# A nanobody against a helix-turn-helix protein

The starting design was a nanobody that lay across a mostly helical surface of its target, a helix-turn-helix domain-containing protein, using both its binding loops (CDRs) and its framework. All structures and outcomes described here were computed, and none was measured in an assay.

Target sequence: MLDSRPPAFPATPSPRRCIISGERRQRSAPPQGRSDVITFPSLSSLAAVLCDENRELLRTLHKLQPRSLTELSGICGRKVPSLSRTLRLMEGYGLVELRRVGARVRPLALVTTFVVVLD

Starting nanobody: DVQLVESGGGLVQPGGSLRLSCAASGFISSIDVWGWFRQAPGKEREFIGSINLKKNEPFYAVSEKGRFTISRDNSKNTLYLQMNSLRPEDTAVYYCAAVIFLPDGDIDQYWGQGTLVTVSS

The predicted pose of the binder on its target:
């Protein structure tokens, strides 16, 4: 007996979705502009990028809107080189945007909530 | 909730000194980070420095290091900003702010109303 039919093609919008796939989602100018999906090559990579500390960092960026990495360092107590490395990793996954304002880098959170799909 | 009230602003000549105070009330034992910002007319706010209250470690923006000192009362109810060698470009409204990292991962931020510092001959 079939437990369920393939799901109907739902139109329900959702926030950023995290999926595990052998394919990495293109983060530049996607053809549809519909992609709020972040693709990870493995569950281990998802767990490393979206660990508790990194999710707290995203919420800090969103709530406090620091104007520089120095301000962010003063808020969270992490050293600027460590923050820079983490933020660049997150930028590669489309989680943050790093804007240059003069000689400073202003990090912006692009997403703070996640739905993980393990199929 | 936390309430913050700045005081000590005023008119001072270039080269002078001024000490700002930030009195905290409410659930102040929960504050994780307590710091100072300023905003000059027509400009974005600027971070001056902060103190991590769990580690009792001050942190300063590089541009202000050496002229400004952040300290606090042993009671942990008042944060200070000692400003020396003041210049006309230090003219701004000075704000204190407090950050609380909650156990559920949320973040609370509180701001005072500000105190005006004018550096003019």
């Amino acid at each position: 007996m079939l437990d369920s039919r393939p799901p109907a093609f739902p139109a329900t919008p959702s926030p950023r979705r995290c999926i595990i796939s052998g394919e990495r989602r293109q983060r530049s100018a996607p053809p549809q502009g519909r992609s709020d999906v972040i693709t990870f090559p493995s569950l281990s990579s998802l767990a490393a990028v979206l660990c508790d500390e990194n999710r707290e960092l995203l919420r800090t960026l969103h709530k406090l809107q620091p104007r520089s990495l120095t301000e962010l360092s003063g808020i969270c107590g992490r050293k600027v080189p460590s923050l820079s490395r983490t933020l660049r990793l997150m930028e590669g996954y489309g989680l943050v945007e790093l804007r240059r304002v003069g000689a400073r880098v202003r990090p912006l959170a692009l997403v703070t909530t996640f739905v993980v799909v393990l199929d | 909730d936390v309430q913050l009230v700045e005081s000590g602003g005023g008119l001072v000549q270039p080269g002078g000194s001024l000490r700002l105070s930030c009195a905290a009330s409410g659930f102040i034992s929960s504050i994780d980070v307590w710091g100072w910002f300023r905003q000059a007319p027509g400009k974005e706010r600027e971070f001056i420095g902060s103190i991590n209250l769990k580690k009792n470690e001050p942190f300063y923006a590089v541009s202000e290091k050496g002229r400004f000192t952040i300290s606090r009362d042993n009671s942990k109810n008042t944060l200070y900003l000692q400003m020396n060698s003041l210049r006309p470009e230090d003219t701004a409204v000075y704000y204190c702010a407090a950050v609380i990292f909650l156990p559920d991962g949320d973040i609370d931020q509180y701001w005072g109303q500000g105190t005006l510092v004018t550096v003019s001959s």

Residues are numbered sequentially along each chain, without an antibody numbering scheme. The binder's CDR3 ran along target Glu56, Arg59, Thr60, Lys63 and Leu64, while CDR1 and CDR2 met the target's helical stretch from Thr70 to Ile75. In the framework, Phe37 and Phe47 rested against target Glu71, Arg45 formed a salt bridge with that same glutamate, and Glu44 paired with target Arg67 and Arg106. Each trial made one or two swaps in the best design so far.

## CDR3 and CDR2 along the target helices

Trial 1, p.Ile107Tyr, was predicted to weaken binding greatly. In CDR3, Ile107 had nestled against target Arg59, Thr60 and Leu64 and made a backbone hydrogen bond to target Lys63. With tyrosine there, the binder could not be placed reliably, suggesting that the site had little room for a long, rigid aromatic side chain.

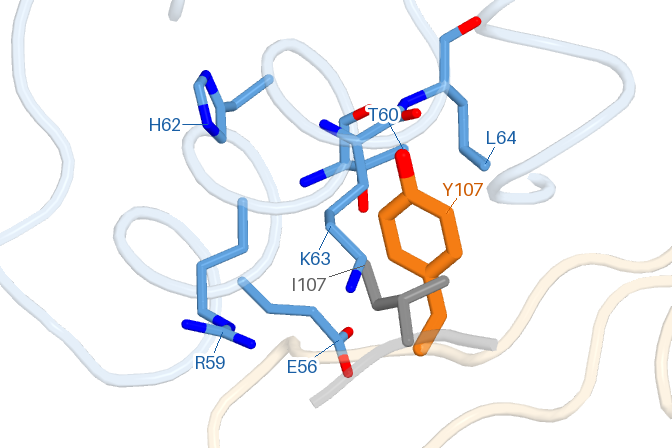
The p.Ile107Tyr variant is laid onto the earlier pose near target Arg59, Thr60, Lys63 and Leu64, with the old side chain gray, the new one orange and target residues blue. The close-ups each come from a single predicted structure, whose polar contacts are dashed; the description keeps to bonds found in a majority of the models.

Trial 2 combined p.Ser50Trp with p.Ile107Val and was far inferior by the score. Ser50 in CDR2 had hydrogen-bonded to the backbone of target Gly74, a close approach that tryptophan might obstruct, while valine shortened the CDR3 side chain by a carbon. No dependable complex emerged, and either swap could have been responsible.

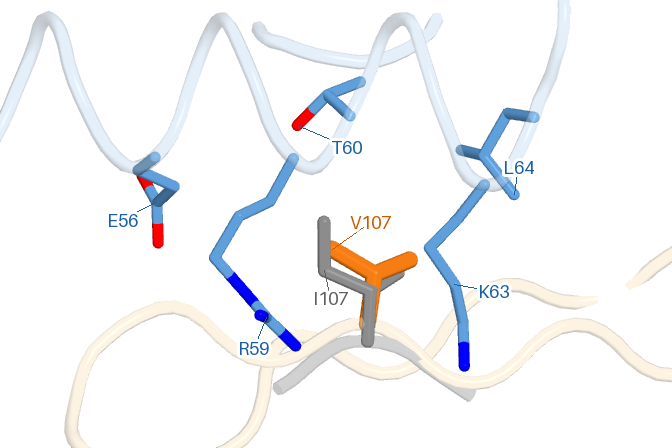
The p.Ile107Val swap is overlaid on the earlier pose beside target Arg59, Thr60 and Leu64.

In trial 3, p.Phe59Tyr with p.Phe101Ser was computed to be highly unfavorable. Binder Phe59 had covered target Thr70, Ser73 and Gly74, and binder Phe101 had leaned on target Glu56. Adding a hydroxyl to one ring and removing the other made both sites more polar, but the modelled arrangement was too uncertain to show what mattered.

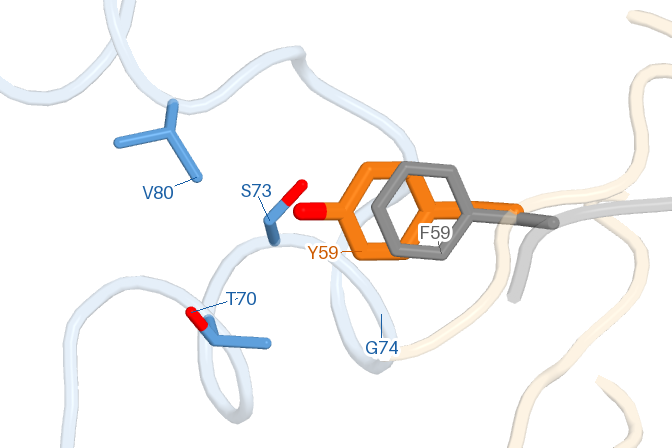
The p.Phe59Tyr swap is shown with target Thr70, Ser73, Gly74 and Val80.

Trial 4, p.Phe59Leu with p.Gly105Asn, was predicted to bind much worse. Leucine lacks the flat face that phenylalanine had laid over target Gly74, and asparagine may have constrained CDR3 where Gly105 made a backbone hydrogen bond to target Arg59. The variant had no convincing placement against which to check either idea.

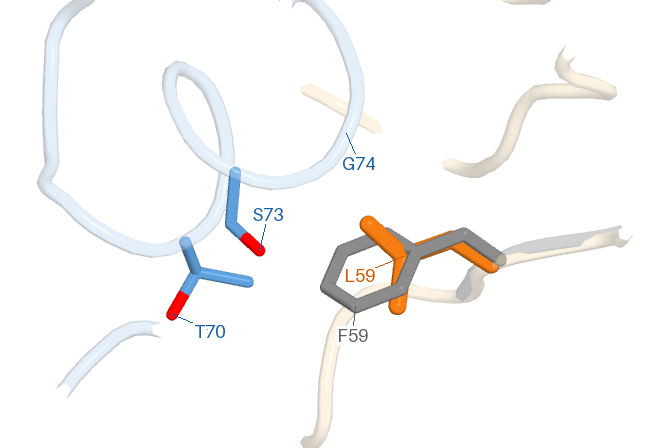
The p.Phe59Leu swap is superposed on the earlier pose by target Thr70, Ser73 and Gly74.

The swaps of trial 5, p.Gly105Lys and p.Asp106Lys, were predicted to be harmless, though with no gain they were not kept. Binder Lys105 lay against target Arg59 despite their like charges. Binder Lys106 made no lasting contact, giving up the aspartate's salt bridge to target Lys63, and framework Glu44 lost its pairing with target Arg67. Those two bridges therefore seemed dispensable.

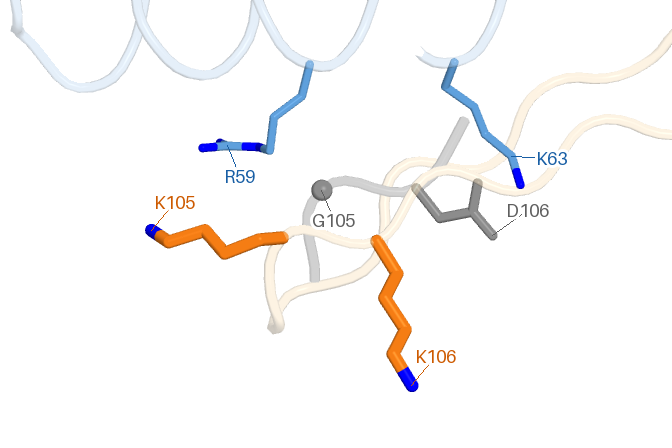
The p.Gly105Lys and p.Asp106Lys swaps appear with target Arg59 and Lys63.

Trial 6 paired p.Phe59Ile with p.Phe101Val and was predicted to weaken binding. Binder Ile59 still reached target Ser73 and Gly74 but not Thr70, and binder Val101 only grazed target Glu56. Framework Arg45 also lost its hydrogen bond to the backbone of target Gln65. A new salt bridge from binder Glu57 to target Lys79 apparently could not offset these losses.

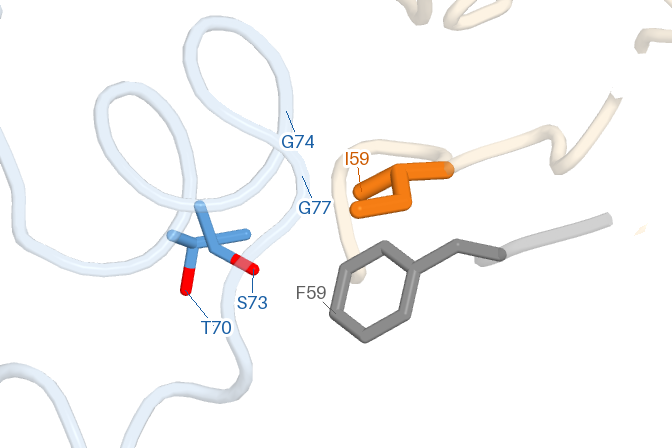
The p.Phe59Ile swap is seen beside target Thr70, Ser73, Gly74 and Gly77.

## The three loops, from target Arg59 to Ile75

For trial 7, p.Val33Tyr and p.Ser50Asp together were predicted to be very harmful. Val33 in CDR1 had touched target Ile75, next to the backbone bound by binder Ser50. No reliable complex was obtained. A bulky ring might crowd this spot, and a carboxylate would be a poor partner for backbone carbonyls.

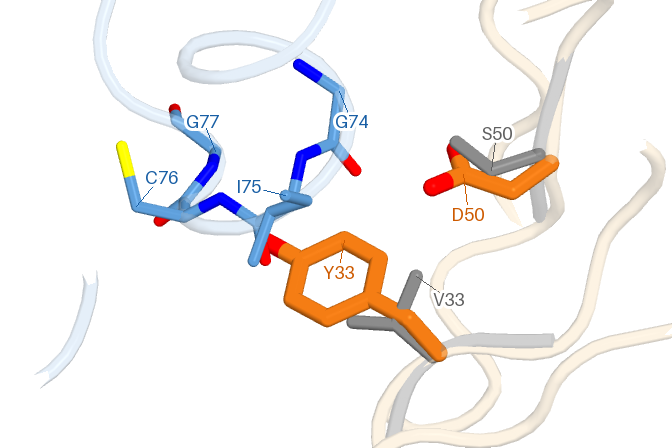
The p.Val33Tyr and p.Ser50Asp swaps are laid onto the earlier pose near target Gly74, Ile75 and Cys76.

Trial 8, p.Asp106Ser with p.Ile107Thr, was computed to be strongly unfavorable. It removed the charge facing target Lys63 and put a smaller, polar residue where isoleucine had met target Leu64, leaving the binder's position unresolved. Since trial 5 had tolerated losing that salt bridge, threonine was the likelier cause, though it was not tested alone.

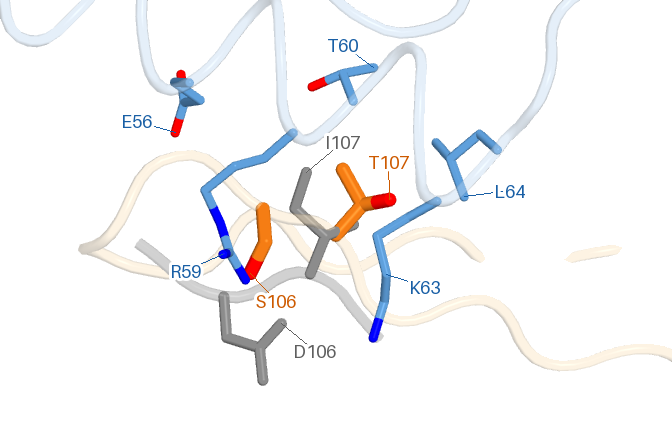
The p.Asp106Ser and p.Ile107Thr swaps are overlaid on the earlier pose by target Arg59, Thr60, Lys63 and Leu64.

With p.Phe59Val and p.Ile107Met, trial 9 was predicted to bind about as well as the start, which remained the best design so far. Binder Met107 fitted against target Thr60, Lys63 and Leu64, as a flexible nonpolar chain might, while binder Val59 touched only target Gly74. Binder Phe101 gained contact with target Ile75, perhaps balancing the loss of binder Arg45's salt bridge and Ser50's hydrogen bond.

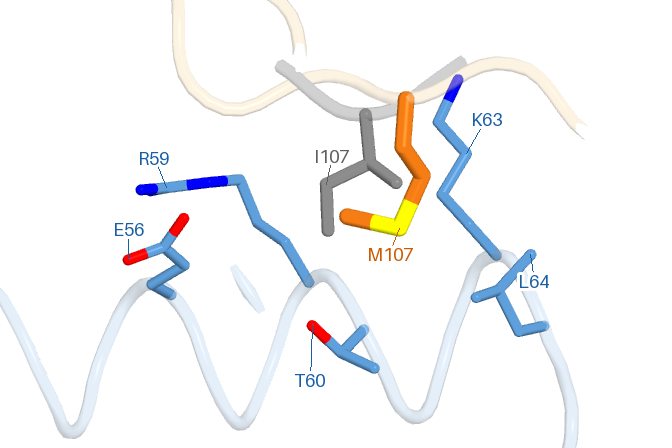
The p.Ile107Met swap is shown among target Arg59, Thr60, Lys63 and Leu64.

Trial 10 introduced p.Phe59Trp and p.Ile107Tyr, and was far inferior by the score. Two side chains already in contact with the target grew larger, and no trustworthy arrangement resulted. The tyrosine had done similar damage alone, so little could be learned about the tryptophan.

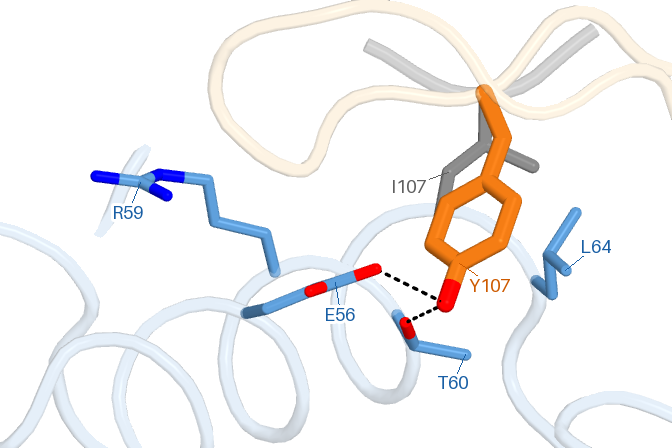
The p.Ile107Tyr swap appears with target Glu56, Arg59, Thr60 and Leu64.

## CDR1 at target Ile75

Trial 11, p.Val33Thr, was predicted to strengthen binding and became the best design so far. Valine had simply rested against target Ile75, whereas threonine hydrogen-bonded to that residue's backbone. The two have nearly the same shape, so the hydroxyl plausibly satisfied an available backbone group without needing more room.

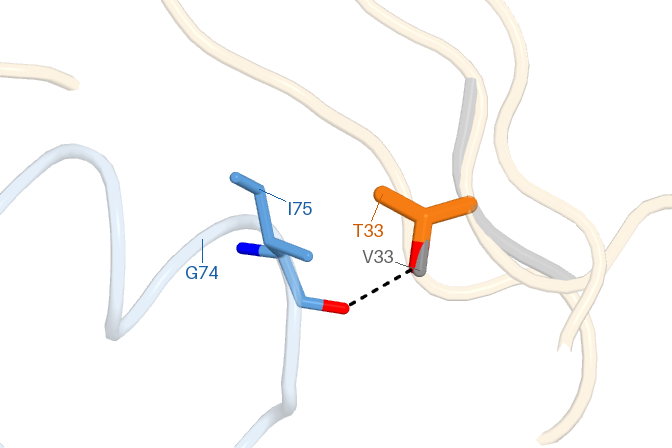
The p.Val33Thr swap is shown by target Gly74 and Ile75, with the old binder laid onto the new pose.

In trial 12, p.Thr33Met was computed to be roughly neutral, so threonine stayed. Methionine exchanged the hydrogen bond for side-chain packing against target Ile75. The hydrogen bond thus appeared to be only one way of serving this position.

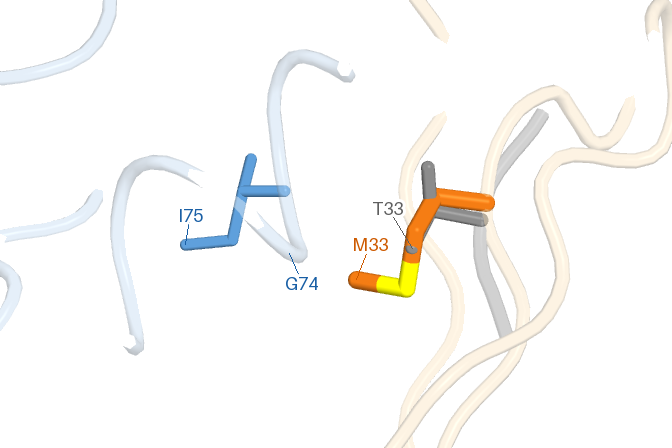
The p.Thr33Met swap is seen next to target Gly74 and Ile75.

## Around target Leu64 and Gly74

Trial 13, p.Phe59Thr with p.Ile107Gln, was predicted to bind far worse than the Thr33 design. Polar groups replaced the hydrophobic side chains that had covered target Gly74 and Leu64, and the binder found no well-defined position. The cost of burying polar atoms could explain this, at either site or both.

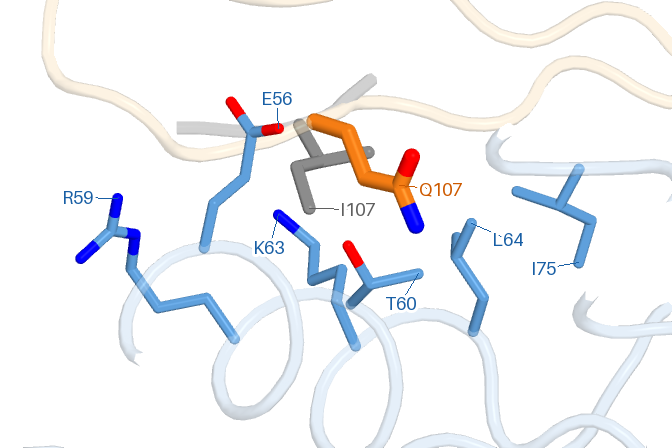
The p.Ile107Gln swap is superposed on the earlier pose near target Arg59, Thr60, Lys63 and Leu64.

Trial 14 joined p.Trp34Met to p.Gln109Met and was predicted to be helpful, so both swaps were carried forward. Binder residue 34 had no steady target contact before or after. Binder Met109 met target Leu64 as glutamine had, but offered the leucine a more hydrophobic partner.

The surrounding interface shifted too. Binder Thr33 gave up its hydrogen bond and, along with Phe37, settled against target Ile75, while binder Phe101 reached target Cys76. Binder Phe59 left target Ser73, and binder Val99 left target Leu64. The gain could have come from the new partner for the leucine, from repacking inside the nanobody, or from both.

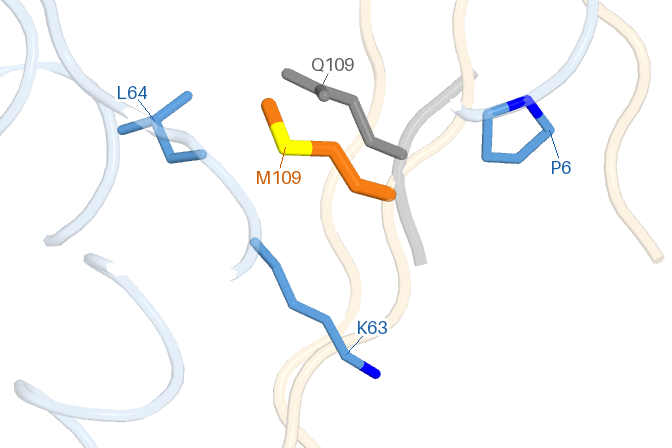
The p.Gln109Met swap is shown with target Pro6, Lys63 and Leu64.

## CDR3 beside target Glu56 and Arg59

Trial 15, p.Asp104Ile with p.Gly105Asp, was computed to be unfavorable. In the best design so far, binder Asp104 made the backbone hydrogen bond to target Arg59, and binder Gly105 only brushed the surface. The new Asp105 formed a salt bridge with that arginine, but binder Ile104 held no steady contact. Binder Ile107 regained target Leu64, while binder Thr33 and Phe37 left target Ile75 and binder Phe101 left target Glu56. The added charge pair seemed not to repay the disturbance.

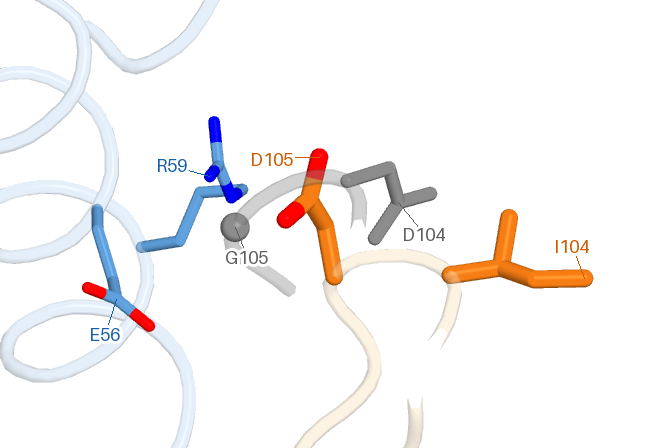
The p.Asp104Ile and p.Gly105Asp swaps appear beside target Glu56 and Arg59.

In trial 16, p.Leu102Tyr with p.Ile107Pro left predicted binding about the same and was not kept. Binder Tyr102 just skimmed target Glu56, where leucine had made no steady contact. Binder Pro107 kept the isoleucine's contacts with target Thr60 and Lys63, including the backbone hydrogen bond, and added target Arg59 and Leu64. Gains elsewhere came with losses, including binder Asp106's salt bridge and the contacts of binder Thr33 and Phe37 with target Ile75.

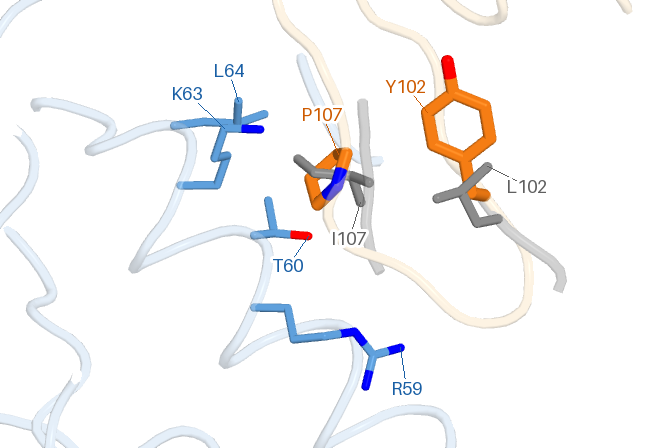
The p.Leu102Tyr and p.Ile107Pro swaps are shown with target Arg59, Thr60, Lys63 and Leu64.

Trial 17 made p.Ile107Pro alone, which was predicted to be harmless but no better, so isoleucine stayed. Proline touched the same target residues as in trial 16, this time without the backbone hydrogen bond. Its compact nonpolar ring seemed an adequate substitute, and binder Tyr102 had apparently added little.

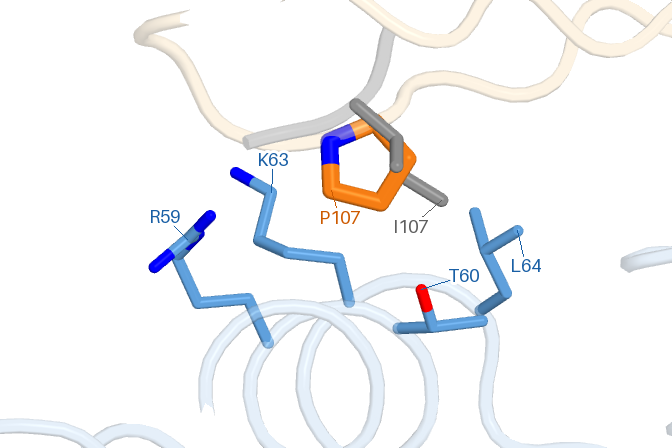
The p.Ile107Pro swap is seen among target Arg59, Thr60, Lys63 and Leu64.

## The interface as a whole

The best design overall was that of trial 14, carrying p.Val33Thr, p.Trp34Met and p.Gln109Met. It was predicted to bind far better than the start, and its interface was modelled with confidence.

Final nanobody: DVQLVESGGGLVQPGGSLRLSCAASGFISSIDTMGWFRQAPGKEREFIGSINLKKNEPFYAVSEKGRFTISRDNSKNTLYLQMNSLRPEDTAVYYCAAVIFLPDGDIDMYWGQGTLVTVSS

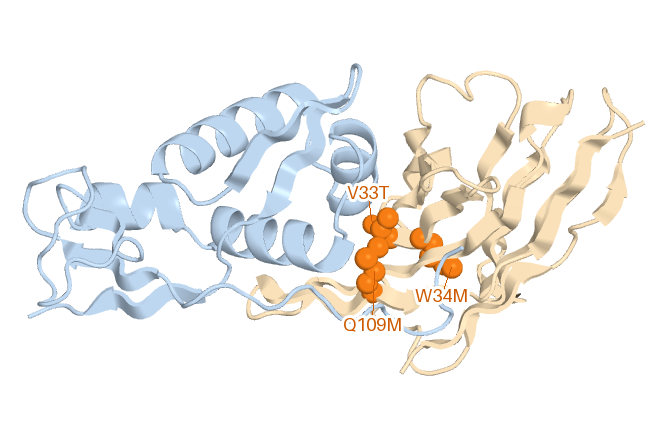
The final complex is shown with the target pale blue, the binder pale orange and the side chains that differ from the start as orange spheres.

The predictions favor a binder that covers two helical patches with closely fitting, largely nonpolar side chains. At target Thr60, Lys63 and Leu64, they favor a nonpolar, nonaromatic residue at binder position 107: isoleucine, proline or, in the one pairing tried, methionine. Methionines at binder positions 34 and 109 are supported only as a pair. At target Gly74 and Ile75, they favor threonine or methionine at binder position 33. The best design also kept Ser50, Phe59 and Phe101, though none was swapped alone. Its framework Phe37, Arg45 and Phe47 surrounded target Glu71 and were never varied.

The predictions argue against tyrosine at binder position 107 and, from paired swaps only, against polar residues there, bulk or charge at position 50, and shrinking both Phe59 and Phe101. Salt bridges from CDR3 appeared to count for less than fit, since one could be lost without a predicted penalty and another was gained in a variant predicted to bind worse.